# Single replacements in an antibody Fv modelled against a DjlA-domain protein

The target is a protein from Hyphomicrobiales that contains the N-terminal domain of the co-chaperone DjlA, and the sequence used may cover just one domain. The site is a largely acidic surface of helices and adjoining loops.

Target sequence: MFDKVIKWLEHGADGEISDYDPRDVRTAVAALYYHMIAEDGVVTEDELSTLHATLMEQFCLSDDRADRLTERAARHDAQAAGLFSFTAIVNHNFSIKKRQEVYDRLSDLAYADGHLHPLELDLLQHIKVLLKLG

Starting Fv: VH: EVQLQQSGAELVKPGASVKLSCTSSGFTITDYSIQWVKQRPEEGLEWIGRIIPLTEVIKYDPKFQGKATITVDTSSNTAYLQLNSLTSEDTALYYCTRNSERKGTAFAYWGQGTLVTVSA VL: DIQMTQSPASLSASVGETVTITCRASGNIRKLLSWFQQKQGKSPQLLVYSASKLADGVPSRFSGSGSGTQYSLKINSLQPEDFGTYYCQHYYLEPWTFGGGTKLEIK

This is the structural model for those sequences.
């Protein structure tokens, strides 16, 4: 936890959301998370709240900043940017350890939505390959 | 039928360890998350932690760090809770629970509970 | 950690009455809250999730509401089988803490 907070702070985790570069790794990670919860085309209020909690914990964000990051993630997903774009940004900025954390949190989100649907399992495995985790 | 069958009651001495089991039937444990909950007599419910069996990602309430160890054996469809360095404060009923099948987090399936009694 | 304060601790009411049990969170939990009923000698049973959604098989006389830090469980037209202890639990930021419980006694 503490080491993760320090690493996120290196990328301006405590800065105002208006300072976020669209290519910011936090935006790419949030977009991956959003894509996981949106896989079946329906995003529930519960899923958004769970995503919000995940972002606050991972990036040590205030409530307001996590809201802004969530909204940005939704816009990037709606623009049909592929998983390749988001994972490329993550790979460029994150060590293997940080990528593993992203994958573990994707797993948490997939399970928190109920049982693991075959399409969610396929998506999870695809992202694992793109993140170069095995 | 979805069931979480927990191991039988335990009578143990202070300082010992105990390992409780929660065997799943009617579903594959790797499709769901499992949480553990403690209930002391005349006290409420306490969240111990949860596990994602497929990836074995575990989270604990800080109060149970070092006290509790959650593991899983996917081949036997069984989750485990180990309690270490037992004291009288650990005398309680311990439940395992599984989230529901619907989208959204809801722990609708509970085991019957395992009573652990710590006495000298 | 987010703490849940549940009130009242105990409540006595007659069959046919309407009662309300409340939970206050020490921080915003964004409606990630469940209500459970526990009858003596039994495991808890899920009544409400997502603050307001009824679990399968739960009678419509039960309803949940709330947002932010304030949440309520309302039981309309109490029946004899409604006695027991009620707990709230949030599942927002871990740890997922429970309220202290409300013992409902039917006169």

All structures and outcomes here come from structure prediction, and actual binding may differ. Numbering runs sequentially along each chain, without an antibody numbering scheme. Binder residues are marked VH or VL, and unmarked residues belong to the target.

VL faces mainly the helical stretch from E45 to D67. VH covers the helix around D104 to Y111 and the loop from D113 to L116, and also reaches D40 and E47. Each variant is made from, and compared with, the reference: the best design so far, initially the starting Fv.

## VL R30Q

VL R30, in CDR-L1, forms salt bridges with D63 and D67, lies against H52 and hydrogen-bonds to S49 through its backbone. Glutamine is strongly disfavored by the calculation. The model no longer settles on a reliable pose, probably because a neutral amide cannot replace the attraction between arginine and two carboxylates.

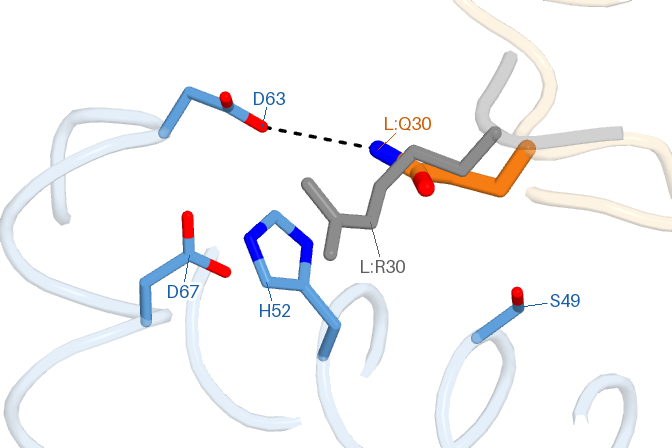
VL R30Q with S49, H52, D63 and D67, showing the old side chain in gray, the new one in orange and target residues in blue. Throughout, dashed lines are the polar contacts of just the one model drawn; only those that persist from model to model count as bonds in the text.

## VH S100G

VH S100, in CDR-H3, only grazes G114 and H115. With glycine, the modelled interaction gets stronger, and this variant becomes the reference. VH G100 makes a backbone-to-backbone hydrogen bond with H115. Elsewhere, VH D31 gains contact with H115, VL L93 reaches E57, and VL K53 forms a salt bridge with D46. Removing the side chain plausibly lets the two main chains approach each other.

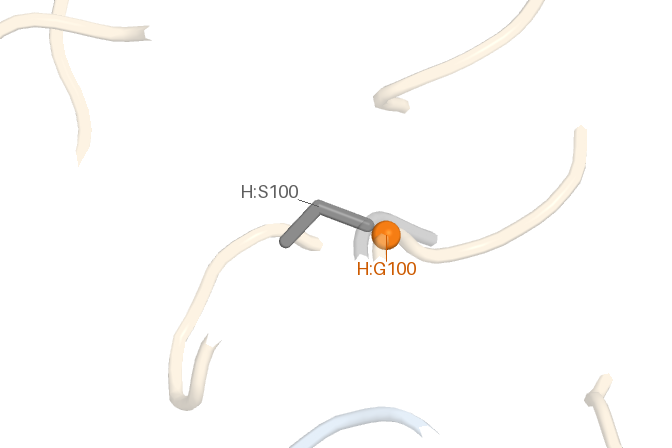
VH S100G, with no target residue near enough to be drawn.

## VL L93N

VL L93, in CDR-L3, rests against A53, M56 and E57. Asparagine is predicted to diminish binding. It keeps only a faint contact with A53, and the backbone hydrogen bonds from VH D31 to L116 and from VL E94 to E57 disappear, as does the contact of VH I52 with D108. A polar amide seems a poor match for this mostly nonpolar patch.

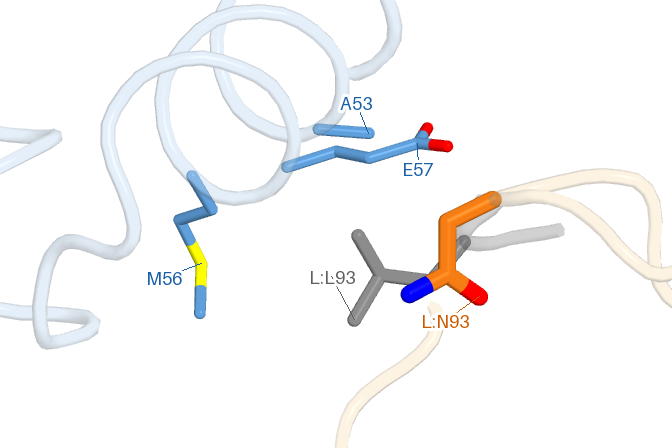
VL L93N with A53, M56 and E57.

## VH Y32F

VH Y32, in CDR-H1, lies against H115. Phenylalanine leaves predicted binding about the same, and the reference stands. The ring still meets H115, although VH K103 loses a backbone hydrogen bond with D113. The tyrosine hydroxyl appears to contribute little.

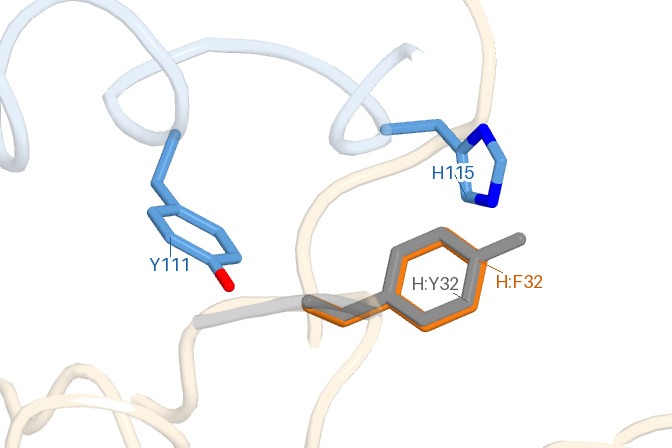
VH Y32F with Y111 and H115.

## VH T55I

VH T55, in CDR-H2, both touches S107 and hydrogen-bonds to it. The modelled interaction gets much weaker with isoleucine. Contact with S107 persists without the hydrogen bond, and VH N99 loses its bond to the Y111 backbone. Both side chains are β-branched, so the missing hydroxyl or the added bulk is the likely cause.

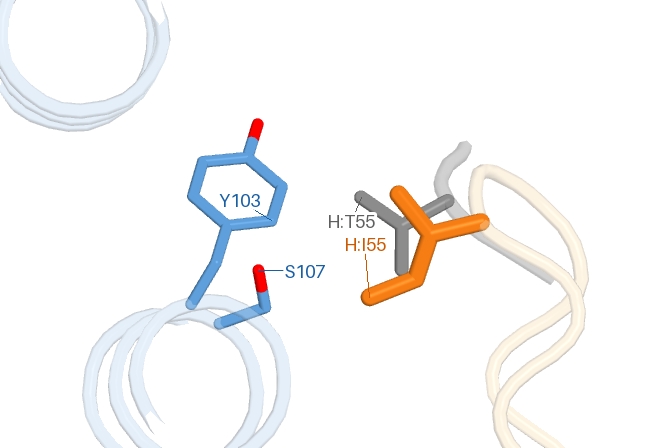
VH T55I with Y103 and S107.

## VL L93H

Here histidine replaces the leucine that covers A53, M56 and E57. This is expected to hurt considerably. VL H93 merely brushes A53 and E57, while VH D31 loses contact with H115 and VH I52 with D108. An unfavorable approach of VH K59 to R105 also goes, without rescuing the variant. Together with asparagine, this suggests that the patch prefers an aliphatic side chain to a polar one.

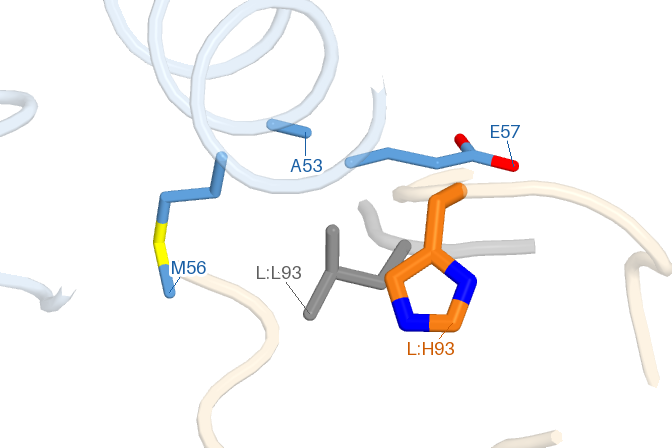
VL L93H with A53, M56 and E57.

## VL Y92N

VL Y92, in CDR-L3, hydrogen-bonds to H52 and sits against A53. The calculation heavily disfavors asparagine, and no dependable pose emerges. Asparagine can form hydrogen bonds, but it probably lacks the reach and broad surface that let tyrosine engage both residues.

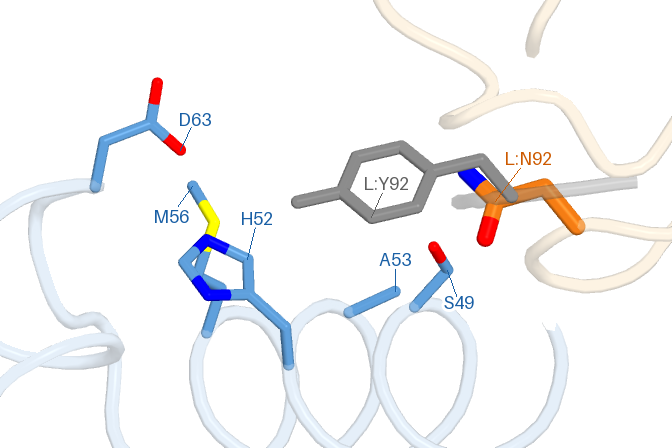
VL Y92N with S49, H52, A53, M56 and D63.

## VH G100A

VH G100 is hydrogen-bonded to H115, main chain to main chain. Adding the methyl group of alanine weakens the modelled interaction. That bond gives way to glancing contacts with D113, G114 and H115, and the salt bridge from VL K53 to D46 is lost. Since serine also fares worse than glycine, the position seems to need either the absence of a side chain or glycine's backbone freedom.

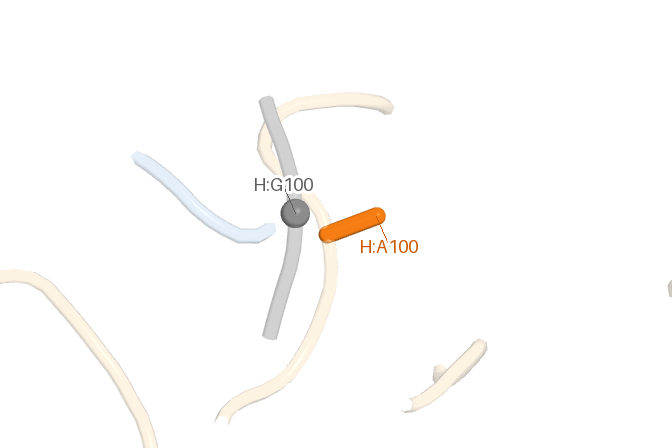
VH G100A, with no target residue within drawing range.

## VH K59L

VH K59, in CDR-H2, forms a salt bridge with D108 in the reference but also lies near the positively charged R105. Leucine is predicted to diminish binding sharply. It makes no consistent contact with the target. The attraction to D108 apparently outweighs any repulsion from R105.

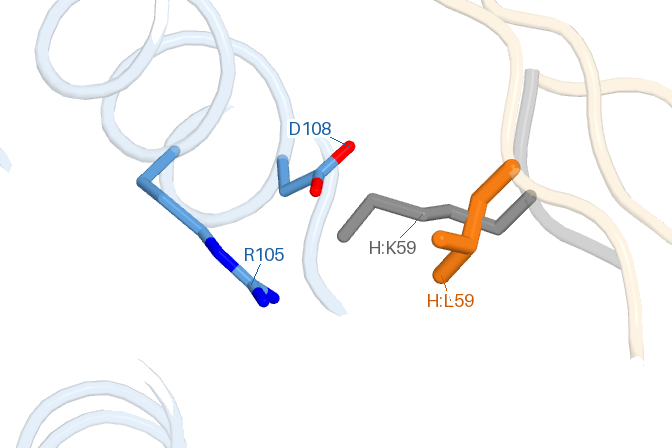
VH K59L with R105 and D108.

## VL R30Y

Tyrosine replaces the arginine that bridges D63 and D67 and contacts S49 and H52. The calculation disfavors this variant by a wide margin, and its placement on the target becomes uncertain. An aromatic ring could in principle lie against H52, but like glutamine it offers the aspartates no positive charge.

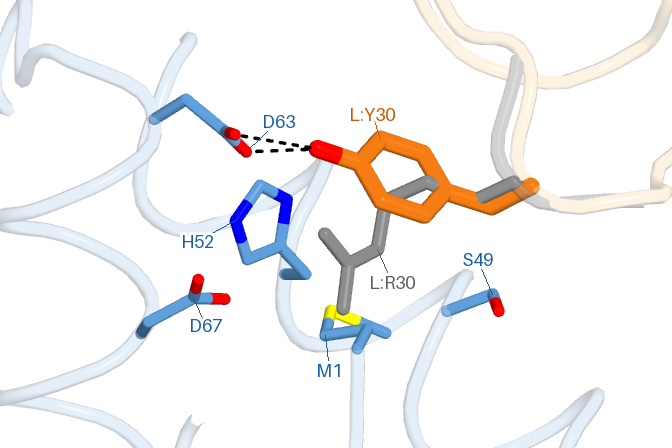
VL R30Y with M1, S49, H52, D63 and D67.

## VH R102K

VH R102, in CDR-H3, has only marginal contact with D113 and G114. Lysine is expected neither to help nor to hurt, and it is not carried forward. It keeps the charge and the same marginal contacts, so the guanidinium group seems to have no special role here.

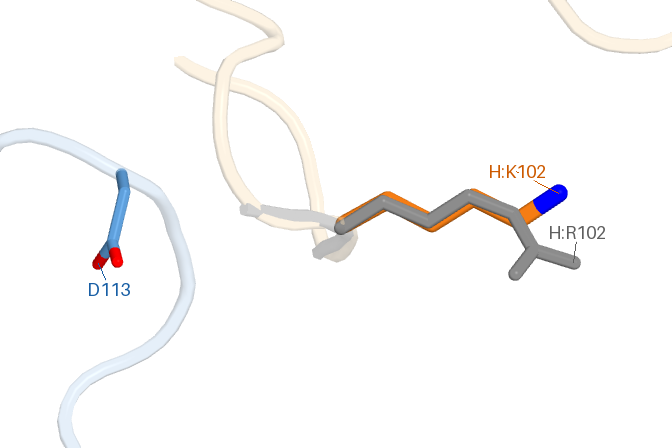
VH R102K with D113.

## VH E101N

VH E101, also in CDR-H3, skims G114 and H115. Predicted binding is essentially unchanged with asparagine, and the reference is kept. The new side chain touches the same residues just as lightly. Removing a negative charge near an acidic target might seem useful, but this position is probably too peripheral for it to matter.

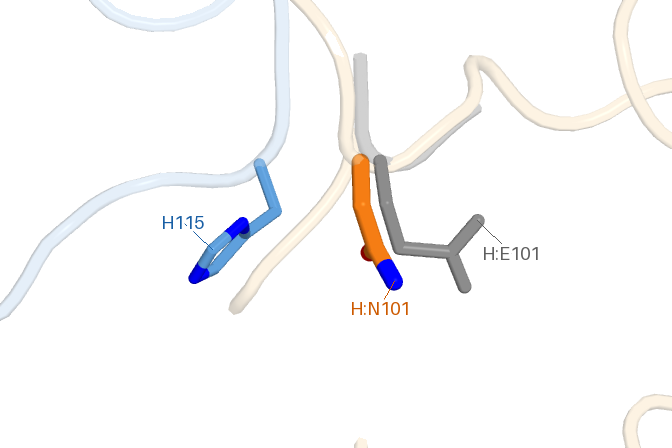
VH E101N with H115.

## VL R30S

Serine shortens the side chain that reaches H52, D63 and D67, at the position whose backbone binds S49. The modelled interaction is far weaker, and again no trustworthy pose is found. Amide, aromatic and small polar replacements all give this result, pointing to a need for a long, positively charged side chain.

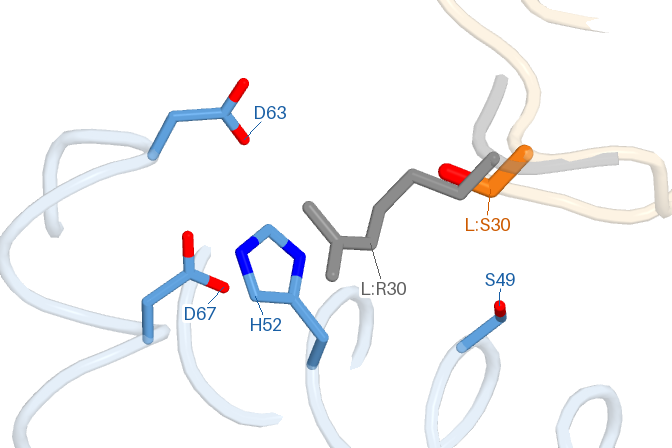
VL R30S with S49, H52, D63 and D67.

## VL Y91R

VL Y91, in CDR-L3, has no lasting contact with the target. Arginine is predicted to boost binding, and this variant, which retains VH S100G, becomes the reference. VL R91 hydrogen-bonds to the backbone of A112, and VL R30 gains a hydrogen bond to H52, although the salt bridge from VL K53 to D46 is lost. The long, flexible donor probably reaches a carbonyl that tyrosine does not. Its charge may also suit nearby D46 and D113, though it forms no salt bridge with them.

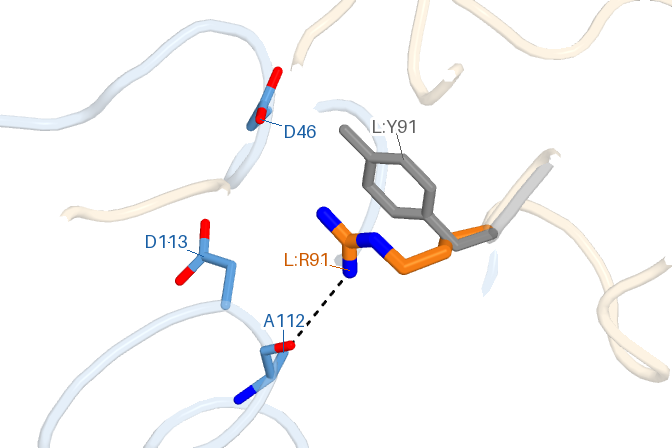
VL Y91R with D46, A112 and D113.

## VH T55I with VL R91 present

In the new reference, VH T55 touches Y103 and S107 and hydrogen-bonds to S107. Isoleucine is expected to hurt, though less severely than before, and threonine stays. Only the nonpolar contact with S107 remains. The hydrogen bond is lost in both backgrounds, which supports a role for the hydroxyl.

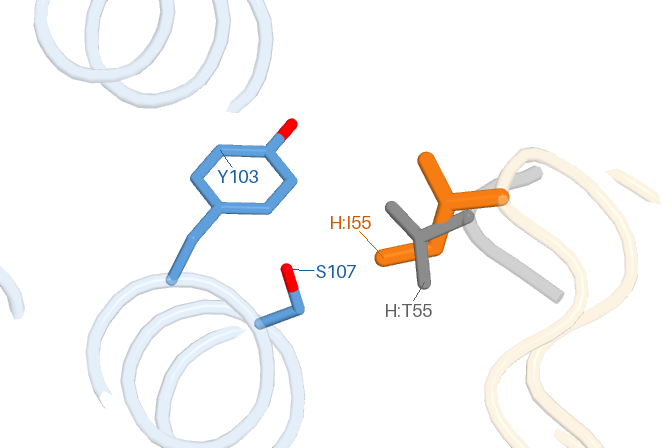
VH T55I with Y103 and S107.

## Final design

The best design is VH S100G + VL Y91R. The calculation favors it far above the starting Fv, with moderate confidence in the predicted interface.

Final Fv: VH: EVQLQQSGAELVKPGASVKLSCTSSGFTITDYSIQWVKQRPEEGLEWIGRIIPLTEVIKYDPKFQGKATITVDTSSNTAYLQLNSLTSEDTALYYCTRNGERKGTAFAYWGQGTLVTVSA VL: DIQMTQSPASLSASVGETVTITCRASGNIRKLLSWFQQKQGKSPQLLVYSASKLADGVPSRFSGSGSGTQYSLKINSLQPEDFGTYYCQHRYLEPWTFGGGTKLEIK

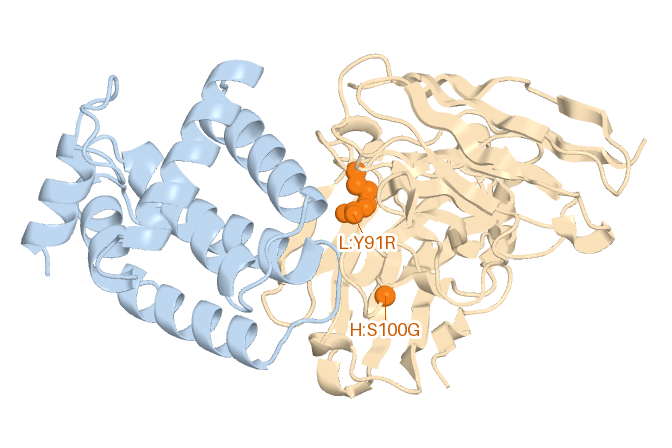
The final complex, with the target in pale blue, the binder in pale orange and the side chains that differ from the start as orange spheres.

## What the predictions favor against this target

On the VL side, the predictions favor arginine at VL 30 for D63 and D67, tyrosine at VL 92 for H52 and A53, and leucine at VL 93 for the helix surface around A53. On the VH side, they favor a small hydroxyl-bearing residue at VH 55 for S107. They also prefer lysine to leucine at VH 59, although its salt bridge to D108 is not seen in the final model.

Both gains coincide with new hydrogen bonds to the target backbone between A112 and H115, through glycine at VH 100 and arginine at VL 91. The final model also pairs VH R50 with D108, VH K103 with D40 and E47, and VL K31 with E45, but these binder positions are untested. VH 32, 101 and 102 each tolerate the one replacement tried, with no predicted gain.

The calculations argue against neutral residues at VL 30, a short side chain at VL 92, polar residues at VL 93, aliphatic replacements at VH 55 or 59, and even a small side chain at VH 100.